Scientist: The target is a VRR-NUC domain-containing protein from an unclassified Rathayibacter: MAAIQQVPNLTVAEYNLLRAKQTTEAGLQREVIARAELRRWMSYHTHDSRRSNPGYPDLHLVHPGAGLSLFLELKTHTGRVRPEQRTWIDALRATGHRAYLVRPLDLFEGTVDHLLDPRNAATWPGETA

The starting design is a 74-residue minibinder: DRFDEARKFIEGAGPAVRRVMEDIYNGAKGLYALKENGRLSKEEYERIFRSLRRMYGFNEDLAELIDMLEEIFQ

Here is the predicted structure of the unmutated complex.
């Protein structure tokens, strides 16, 4: 009875934003990996990125059945993208790899699931400008 | 509790699919609260459930969960 006081007057968009603001980077990673595994992606993430080249993406996803590879940099809703992270993403893209920045709103609004669907390889949504 | 059947279904699932089920379940509970407060139209939740089926319909357990949850909104 003490009332659920959390979302009485929010729109769907406002609710998704609230969820996004509360999502940690580790939580985002676990959610992305779970959805990738459901779709038969193999995943690699470093537990100690400090021992790798600065800015290298957090996740590398490989779909052997579809012949696909993805590199994902994960950020919290307001997390800053460091220059070395942008450099790696740009370089991976320039060399023909698919590399994207992913934030929690991408999870809640369906962009992550679109990226992970092997059938969408030809119709990738880019990062918004 | 109108969400009890769905919760029991989730508790029976394997660990990997369960995490995705829990996310969908928690999202649906939030959407239901919005609907009860007049902040979610019928068109909006129908669109959301169609999108969920498009994203997860490949998995039989997720498709069933989505059906169970949408029934609550009827």
């Amino acid at each position: 009875m003490a009332a659920i006081q959390q979302v009485p007057n929010l729109t769907v968009a406002e609710y998704n934003l609230l969820r996004a603001k509360q999502t940690t980077e580790a939580g985002l990673q676990r959610e992305v990996i779970a959805r990738a595994e459901l779709r038969r992606w193999m995943s690699y993430h470093t537990h100690d990125s400090r021992r790798s080249n600065p800015g290298y993406p957090d996740l590398h996803l490989v779909h052997p059945g579809a012949g696909l590879s993805l590199f994902l940099e994960l950020k919290t809703h307001t997390g800053r993208v460091r220059p070395e992270q942008r450099t790696w993403i740009d370089a991976l893209r320039a060399t023909g790899h698919r590399a994207y920045l992913v934030r929690p709103l991408d999870l809640f609004e369906g962009t992550v699931d679109h990226l992970l669907d092997p059938r969408n390889a030809a119709t990738w949504p880019g990062e918004t400008a | 509790d109108r969400f009890d059947e769905a919760r029991k279904f989730i508790e029976g699932a394997g660990p990997a699919v369960r995490r995705v089920m829990e996310d969908i379940y928690n999202g649906a509970k939030g959407l239901y609260a919005l609907k009860e407060n007049g902040r979610l139209s019928k068109e909006e939740y129908e669109r959301i459930f169609r999108s969920l089926r498009r994203m997860y319909g490949f998995n039989e357990d997720l498709a069933e969960l989505i059906d169970m949850l949408e029934e609550i909104f009827q």

Where do they meet?

Colleague: The binder's second helix lies across the target's Ala34 and Leu38, among charged neighbours such as Arg30, Glu31 and Arg35, and extends to target residues Pro8 through Val12. Its third helix and the following loop meet target Arg39 and Asp113. All structures and binding changes here are computed predictions, not measurements.

Scientist: The first candidate changes the binder by Ala33→Leu + Arg39→Ile. Would that be expected to raise or lower binding?

Colleague: Lower it, most likely, so the start remains the running best. Binder Ala33, on helix 2, grazes target Val7, while the binder's loop residue Arg39 rests against target Leu10. The candidate has no reliable placement, so contacts cannot tell us which swap hurts.

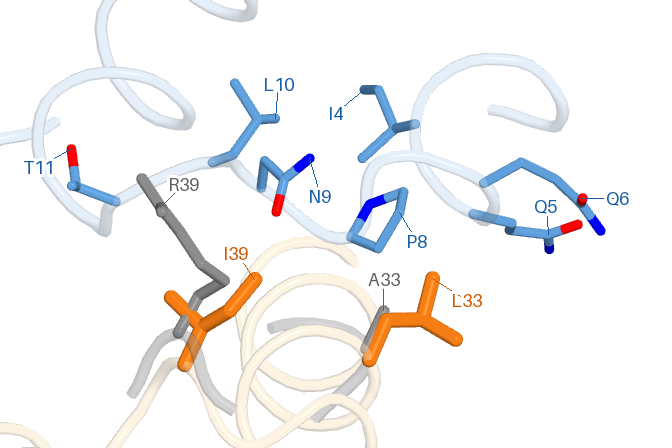
Arg39→Ile + Ala33→Leu near target Pro8, Asn9 and Leu10, with old side chains gray, new ones orange and target residues blue. The close-ups each come from a single predicted structure, whose polar contacts are dashed; the discussion ignores those that don't recur across predictions.

Scientist: Does Arg19→Leu + Glu22→Arg hold onto the target as well as before?

Colleague: Yes, and it is predicted to hold better, so both swaps carry forward. Binder Arg19, on helix 2, forms a salt bridge with target Glu31 but sits beside the positive target Arg30. Leucine keeps the packing against both and against target Ala34, plausibly without that repulsion. Position 22 makes no lasting contact either way.

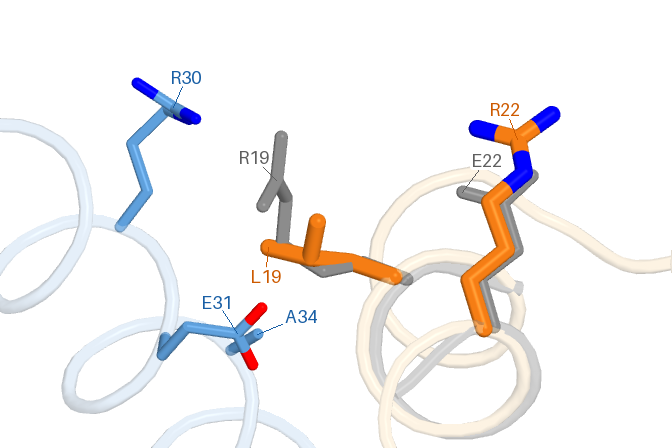
Arg19→Leu + Glu22→Arg, with target Arg30, Glu31 and Ala34.

Scientist: Should Asp23→Gln + Ala33→Leu be considered a downgrade from the running best?

Colleague: No, a predicted upgrade, and both swaps stay. On helix 2, binder Asp23 has salt bridges to target Arg19 and Arg35, but lies near the target's negative Glu31. The longer glutamine packs against that glutamate and hydrogen-bonds to Arg35. Binder Leu33 also reaches target Val7. Either could help, and isoleucine now looks the likelier problem in the first candidate.

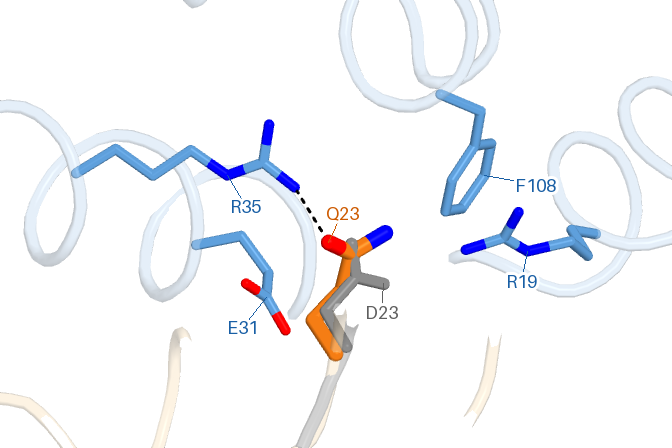
Asp23→Gln among target Arg19, Glu31, Arg35 and Phe108.

Scientist: Would Leu34→Phe + Arg54→Asn raise or lower binding?

Colleague: Lower it sharply, by prediction. Binder Leu34, on helix 2, nestles against target Val7, Pro8, Leu10 and Val12. Phenylalanine leaves Pro8 and reaches target Thr11 and Tyr15, while binder Asn26 loses its backbone hydrogen bond with Tyr15. The ring may fit poorly, and a new backbone hydrogen bond between Asn54, on binder helix 3, and target Arg119 does not rescue the pair.

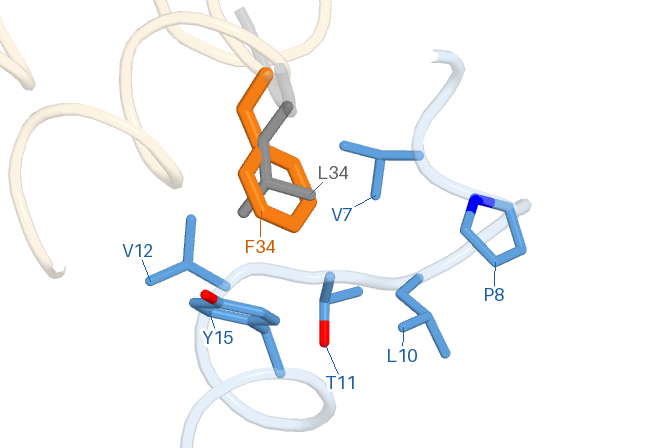
Leu34→Phe beside target Pro8, Leu10, Val12 and Tyr15.

Scientist: With Arg39→Gln + Phe58→Trp, does the binder hold on as well?

Colleague: No, it is expected to hold far less well. Both are loop positions: binder Arg39 only brushes target Pro8 through Leu10, whereas Phe58 lies against target Leu38 and Arg39. Tryptophan may be too bulky there, but no dependable complex emerges to show it.

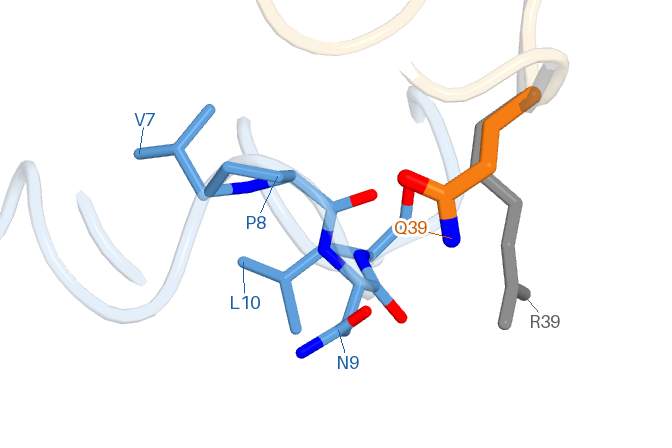
Arg39→Gln, overlaid on the earlier pose, near target Pro8, Asn9 and Leu10.

Scientist: Is Leu19→Phe + Leu34→Trp a downgrade?

Colleague: Yes, a large predicted one, with no convincing bound arrangement. Binder Leu19 covers target Arg30 and Ala34, and Leu34 covers the patch around target Leu10 and Val12. Enlarging both could keep helix 2 from seating.

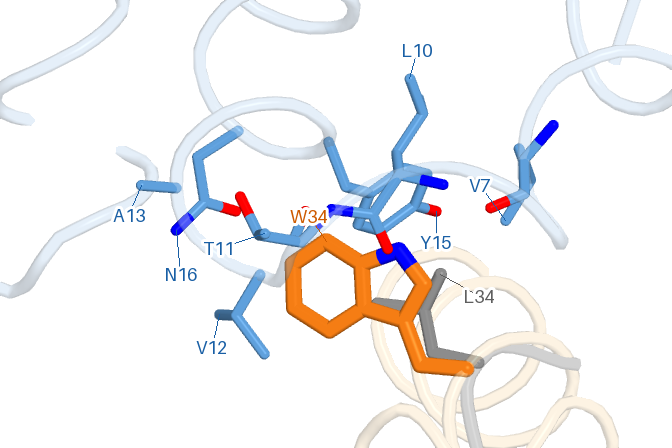
Leu34→Trp, overlaid on the earlier pose, by target Leu10, Val12 and Tyr15.

Scientist: Which way would Asn26→Glu + Tyr56→Phe move binding?

Colleague: Strongly upward in the prediction, making this the running best. Binder Tyr56, on helix 3, hydrogen-bonds to target Arg35 and Asp113; phenylalanine packs against them instead, perhaps avoiding the cost of burying a hydroxyl. Position 26, on helix 2, keeps its backbone hydrogen bond with target Tyr15. Binder Gln23 also gains a hydrogen bond to target Arg19, and binder Ile48 meets target Val12. Neither swap can take sole credit.

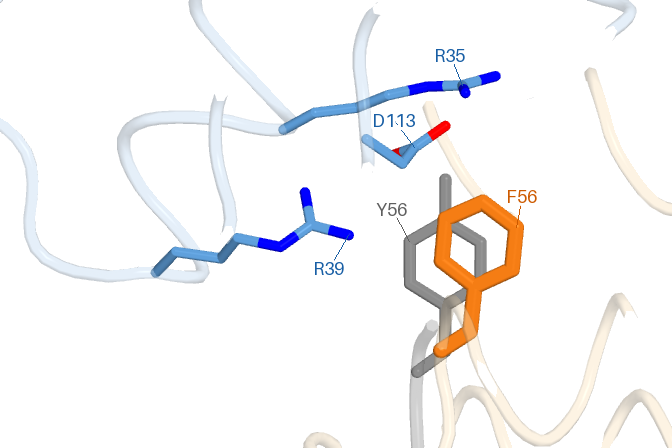
Tyr56→Phe beside target Arg35, Arg39 and Asp113.

Scientist: Does Gln23→Met + Glu26→Asp still hold on as well?

Colleague: Yes, about as well, as modelled, so the running best stands. Methionine gives up the side-chain hydrogen bond to target Arg19 but reaches the target's hydrophobic Leu107 and Phe108, possibly an even trade. Binder Asp26 preserves the backbone bond with target Tyr15.

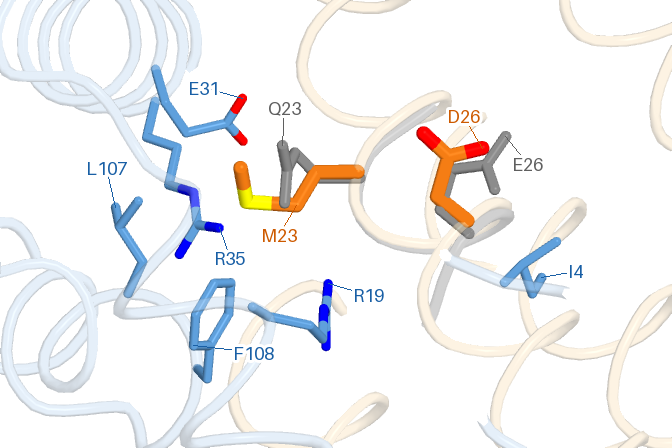
Gln23→Met + Glu26→Asp, with target Arg19, Glu31, Leu107 and Phe108.

Scientist: Would you count Val20→Asn + Arg39→Phe as a downgrade?

Colleague: Yes, the computed drop is steep, and the binder's placement becomes uncertain. Val20, on its second helix, sits against target Ala34, Arg35 and Leu38, a largely nonpolar seat that probably suits an amide badly. Binder Arg39 also hydrogen-bonds to the backbone of target Asn9, which a phenyl ring cannot do.

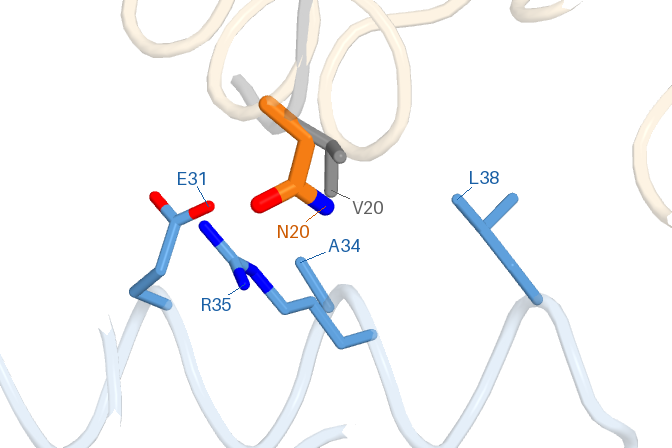
Val20→Asn, overlaid on the earlier pose, against target Ala34, Arg35 and Leu38.

Scientist: Should Leu19→Ser + Phe56→Asn raise or lower binding?

Colleague: Lower it greatly, the prediction says. Binder Leu19 packs against target Arg30 and Ala34, and binder Phe56 against target Arg35 and Asp113. Their small polar replacements hardly reach the surface. This suggests that even these charged patches want nonpolar cover, which the carbon stems of arginines can accept.

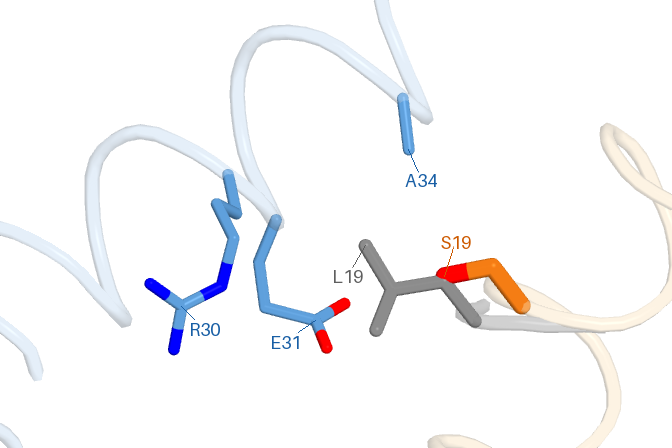
Leu19→Ser near target Arg30, Glu31 and Ala34.

Scientist: Does Leu31→His + Leu62→Asp keep the same grip?

Colleague: No, the predicted grip is far weaker, with no trustworthy pose. Binder Leu31, on helix 2, contacts target Val12, and Leu62, on helix 4, skims target Leu38. Both swaps put polar groups near hydrophobic surface, and aspartate might also unsettle the binder's fold.

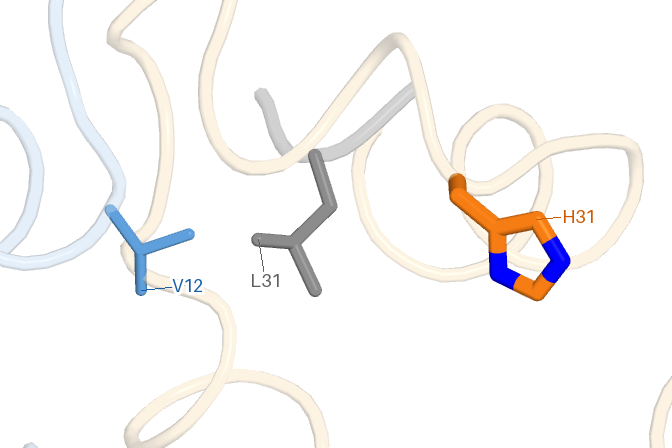
Leu31→His, overlaid on the earlier pose, beside target Val12.

Scientist: Is Val17→Ala + Met55→Arg a step down?

Colleague: No, a predicted step up, and both swaps are kept. On helix 3, binder Arg55 retains methionine's backbone hydrogen bond with target Arg39, adds packing on target Gly110 and forms a salt bridge with target Asp113. That may outweigh having the target's positive Arg35 nearby. On helix 2, Ala17 largely withdraws from target Leu38, while binder Ala16 settles against it and target Ala34.

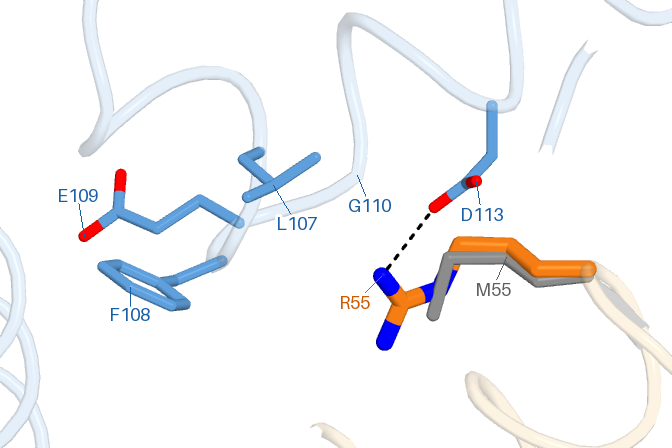
Met55→Arg near target Phe108, Gly110 and Asp113.

Scientist: Would Asn37→Tyr + Phe56→Gln strengthen or weaken binding?

Colleague: Weaken it severely, as modelled. Binder Asn37, late in helix 2, hydrogen-bonds to target Asn9 and the backbone of Pro8, while binder Phe56 lies on target Arg35 and Asp113. Neither replacement keeps a stable contact. The binder shifts, and its Gln23 loses target Arg35 and Phe108.

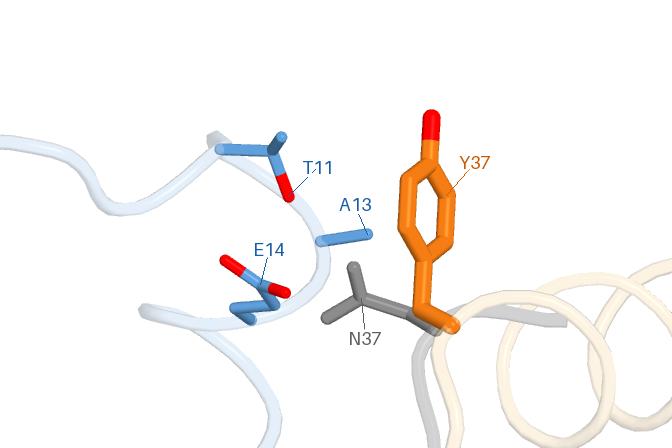
Asn37→Tyr, with the old binder overlaid on the new pose, near target Thr11, Ala13 and Glu14.

Scientist: Does Leu34→Arg + Phe56→Asn hold on as well as the running best?

Colleague: No, much less well by prediction. Binder Arg34 touches target Leu10 and Tyr15 but loses leucine's contact with Val12. Binder Asn56 gives up the ring's packing and merely grazes target Arg39. Losing hydrophobic contact at two separate patches is a likely cause.

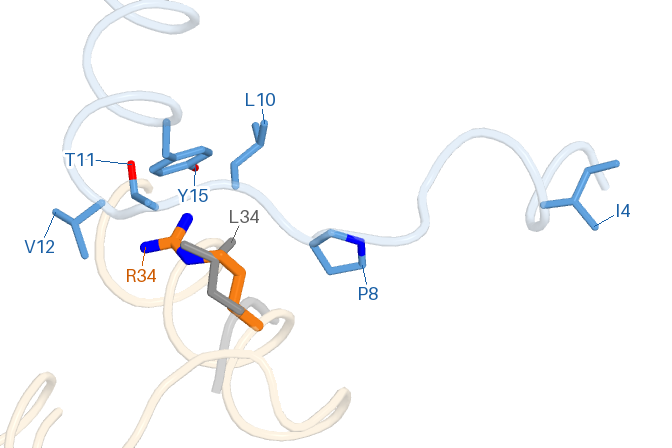
Leu34→Arg among target Leu10, Val12 and Tyr15.

Scientist: Should we call Gln23→Arg + Leu31→Arg a downgrade?

Colleague: Yes, a major one is expected. Binder Arg23 gains a salt bridge to target Glu31 but loses the hydrogen bond to target Arg35. Binder Arg31 trades packing on target Val12 and Tyr15 for a hydrogen bond to Asn16. Both new charges sit near target Arg19, so repulsion probably compounds the lost packing.

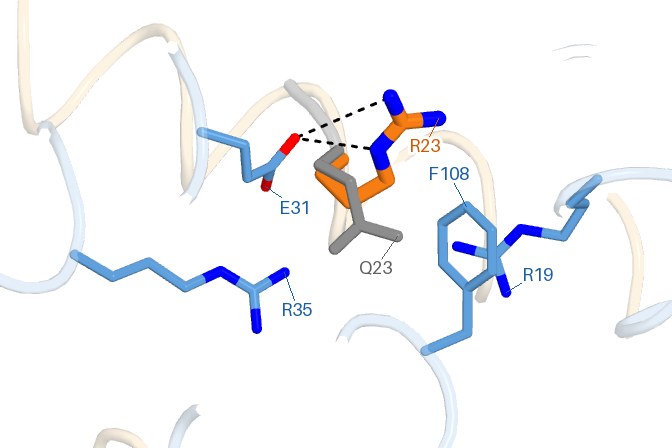
Gln23→Arg among target Arg19, Glu31, Arg35 and Phe108.

Scientist: Would Asn37→Ala + Arg39→Gln raise or lower binding?

Colleague: Neither; predicted binding is about unchanged, and the running best stays. The hydrogen bonds to target Pro8 and Asn9 give way to glancing contacts, while binder Leu34 picks up target Tyr15. Those bonds appear dispensable. Tolerance of glutamine here also casts suspicion on Phe58→Trp in the earlier pairing, although the surrounding design differs.

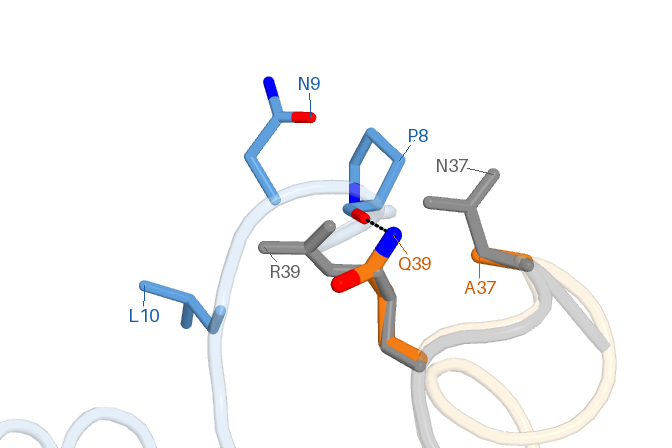
Arg39→Gln + Asn37→Ala beside target Pro8, Asn9 and Leu10.

Scientist: Does Gln23→Glu + Asn37→Leu hold on as well as before?

Colleague: Yes, about equally in the prediction, so neither swap is adopted. Binder Glu23 keeps glutamine's packing and forms salt bridges with target Arg19 and Arg35, perhaps offset by the target's nearby Glu31. Binder Leu37 drops asparagine's hydrogen bonds and just brushes target Ile4.

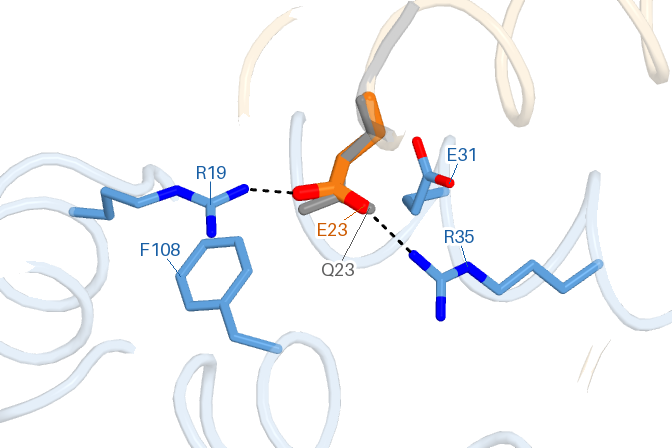
Gln23→Glu among target Arg19, Glu31, Arg35 and Phe108.

Scientist: Is Leu33→Trp + Leu62→Trp a downgrade?

Colleague: Yes, a large computed one, leaving no credible pose. In the running best, binder Leu33 has no persistent target contact and Leu62 scarcely meets target Leu38, so the contacts do not explain the loss. Two bulky rings might disturb the binder's own packing.

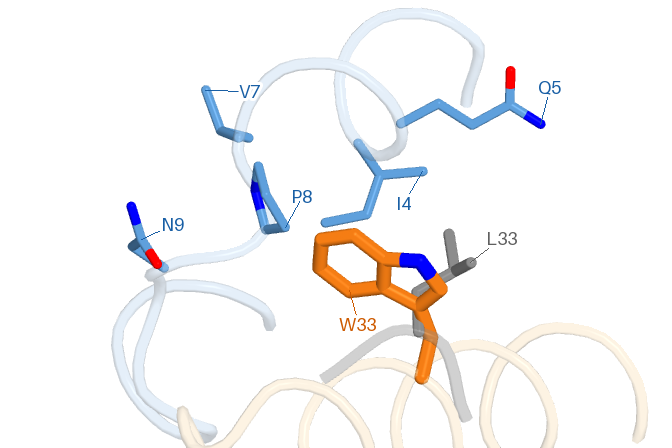
Leu33→Trp, overlaid on the earlier pose, near target Ile4, Val7 and Pro8.

Scientist: Which design comes out best overall?

Colleague: The one carrying Val17→Ala + Arg19→Leu + Glu22→Arg + Asp23→Gln + Asn26→Glu + Ala33→Leu + Met55→Arg + Tyr56→Phe. It has a confidently modelled interface and is predicted to bind far better than the start: DRFDEARKFIEGAGPAARLVMRQIYEGAKGLYLLKENGRLSKEEYERIFRSLRRRFGFNEDLAELIDMLEEIFQ

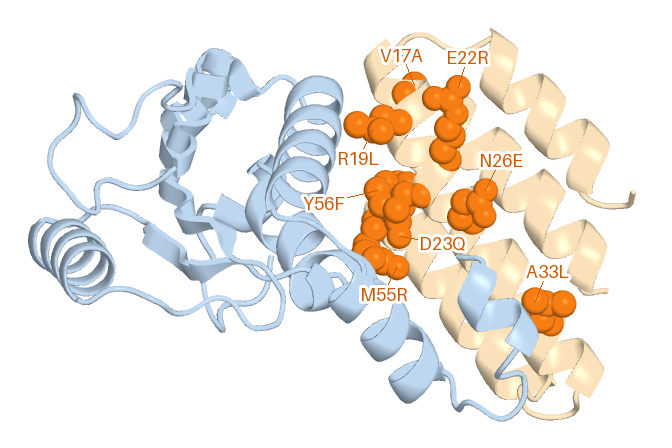
The whole final complex, with the target pale blue, the binder pale orange and side chains that differ from the start as orange spheres.

Scientist: What does this target want from a binder?

Colleague: The predictions favor a hydrophobic face of moderate-sized side chains on helix 2, though paired swaps make each assignment an inference. Binder Ala16, Leu19 and Val20 cover the region around target Ala34 and Leu38, while binder Leu31 and Leu34 cover target Leu10, Val12 and Tyr15. Further along, they favor binder Phe56 against target Arg35 and Asp113, binder Arg55 pairing with that aspartate, and binder Phe58 against target Leu38 and Arg39.

Binder position 23 accepts glutamine, methionine or glutamate, all long enough to pack against target Glu31. The hydrogen bonds from binder positions 37 and 39 seem optional, although both candidates with a hydrophobic residue at 39 fare worse. The predictions argue against polar replacements at binder positions 19, 20, 31, 34 and 56, aromatic rings at 34, tryptophan at 58, and added positive charge beside target Arg19.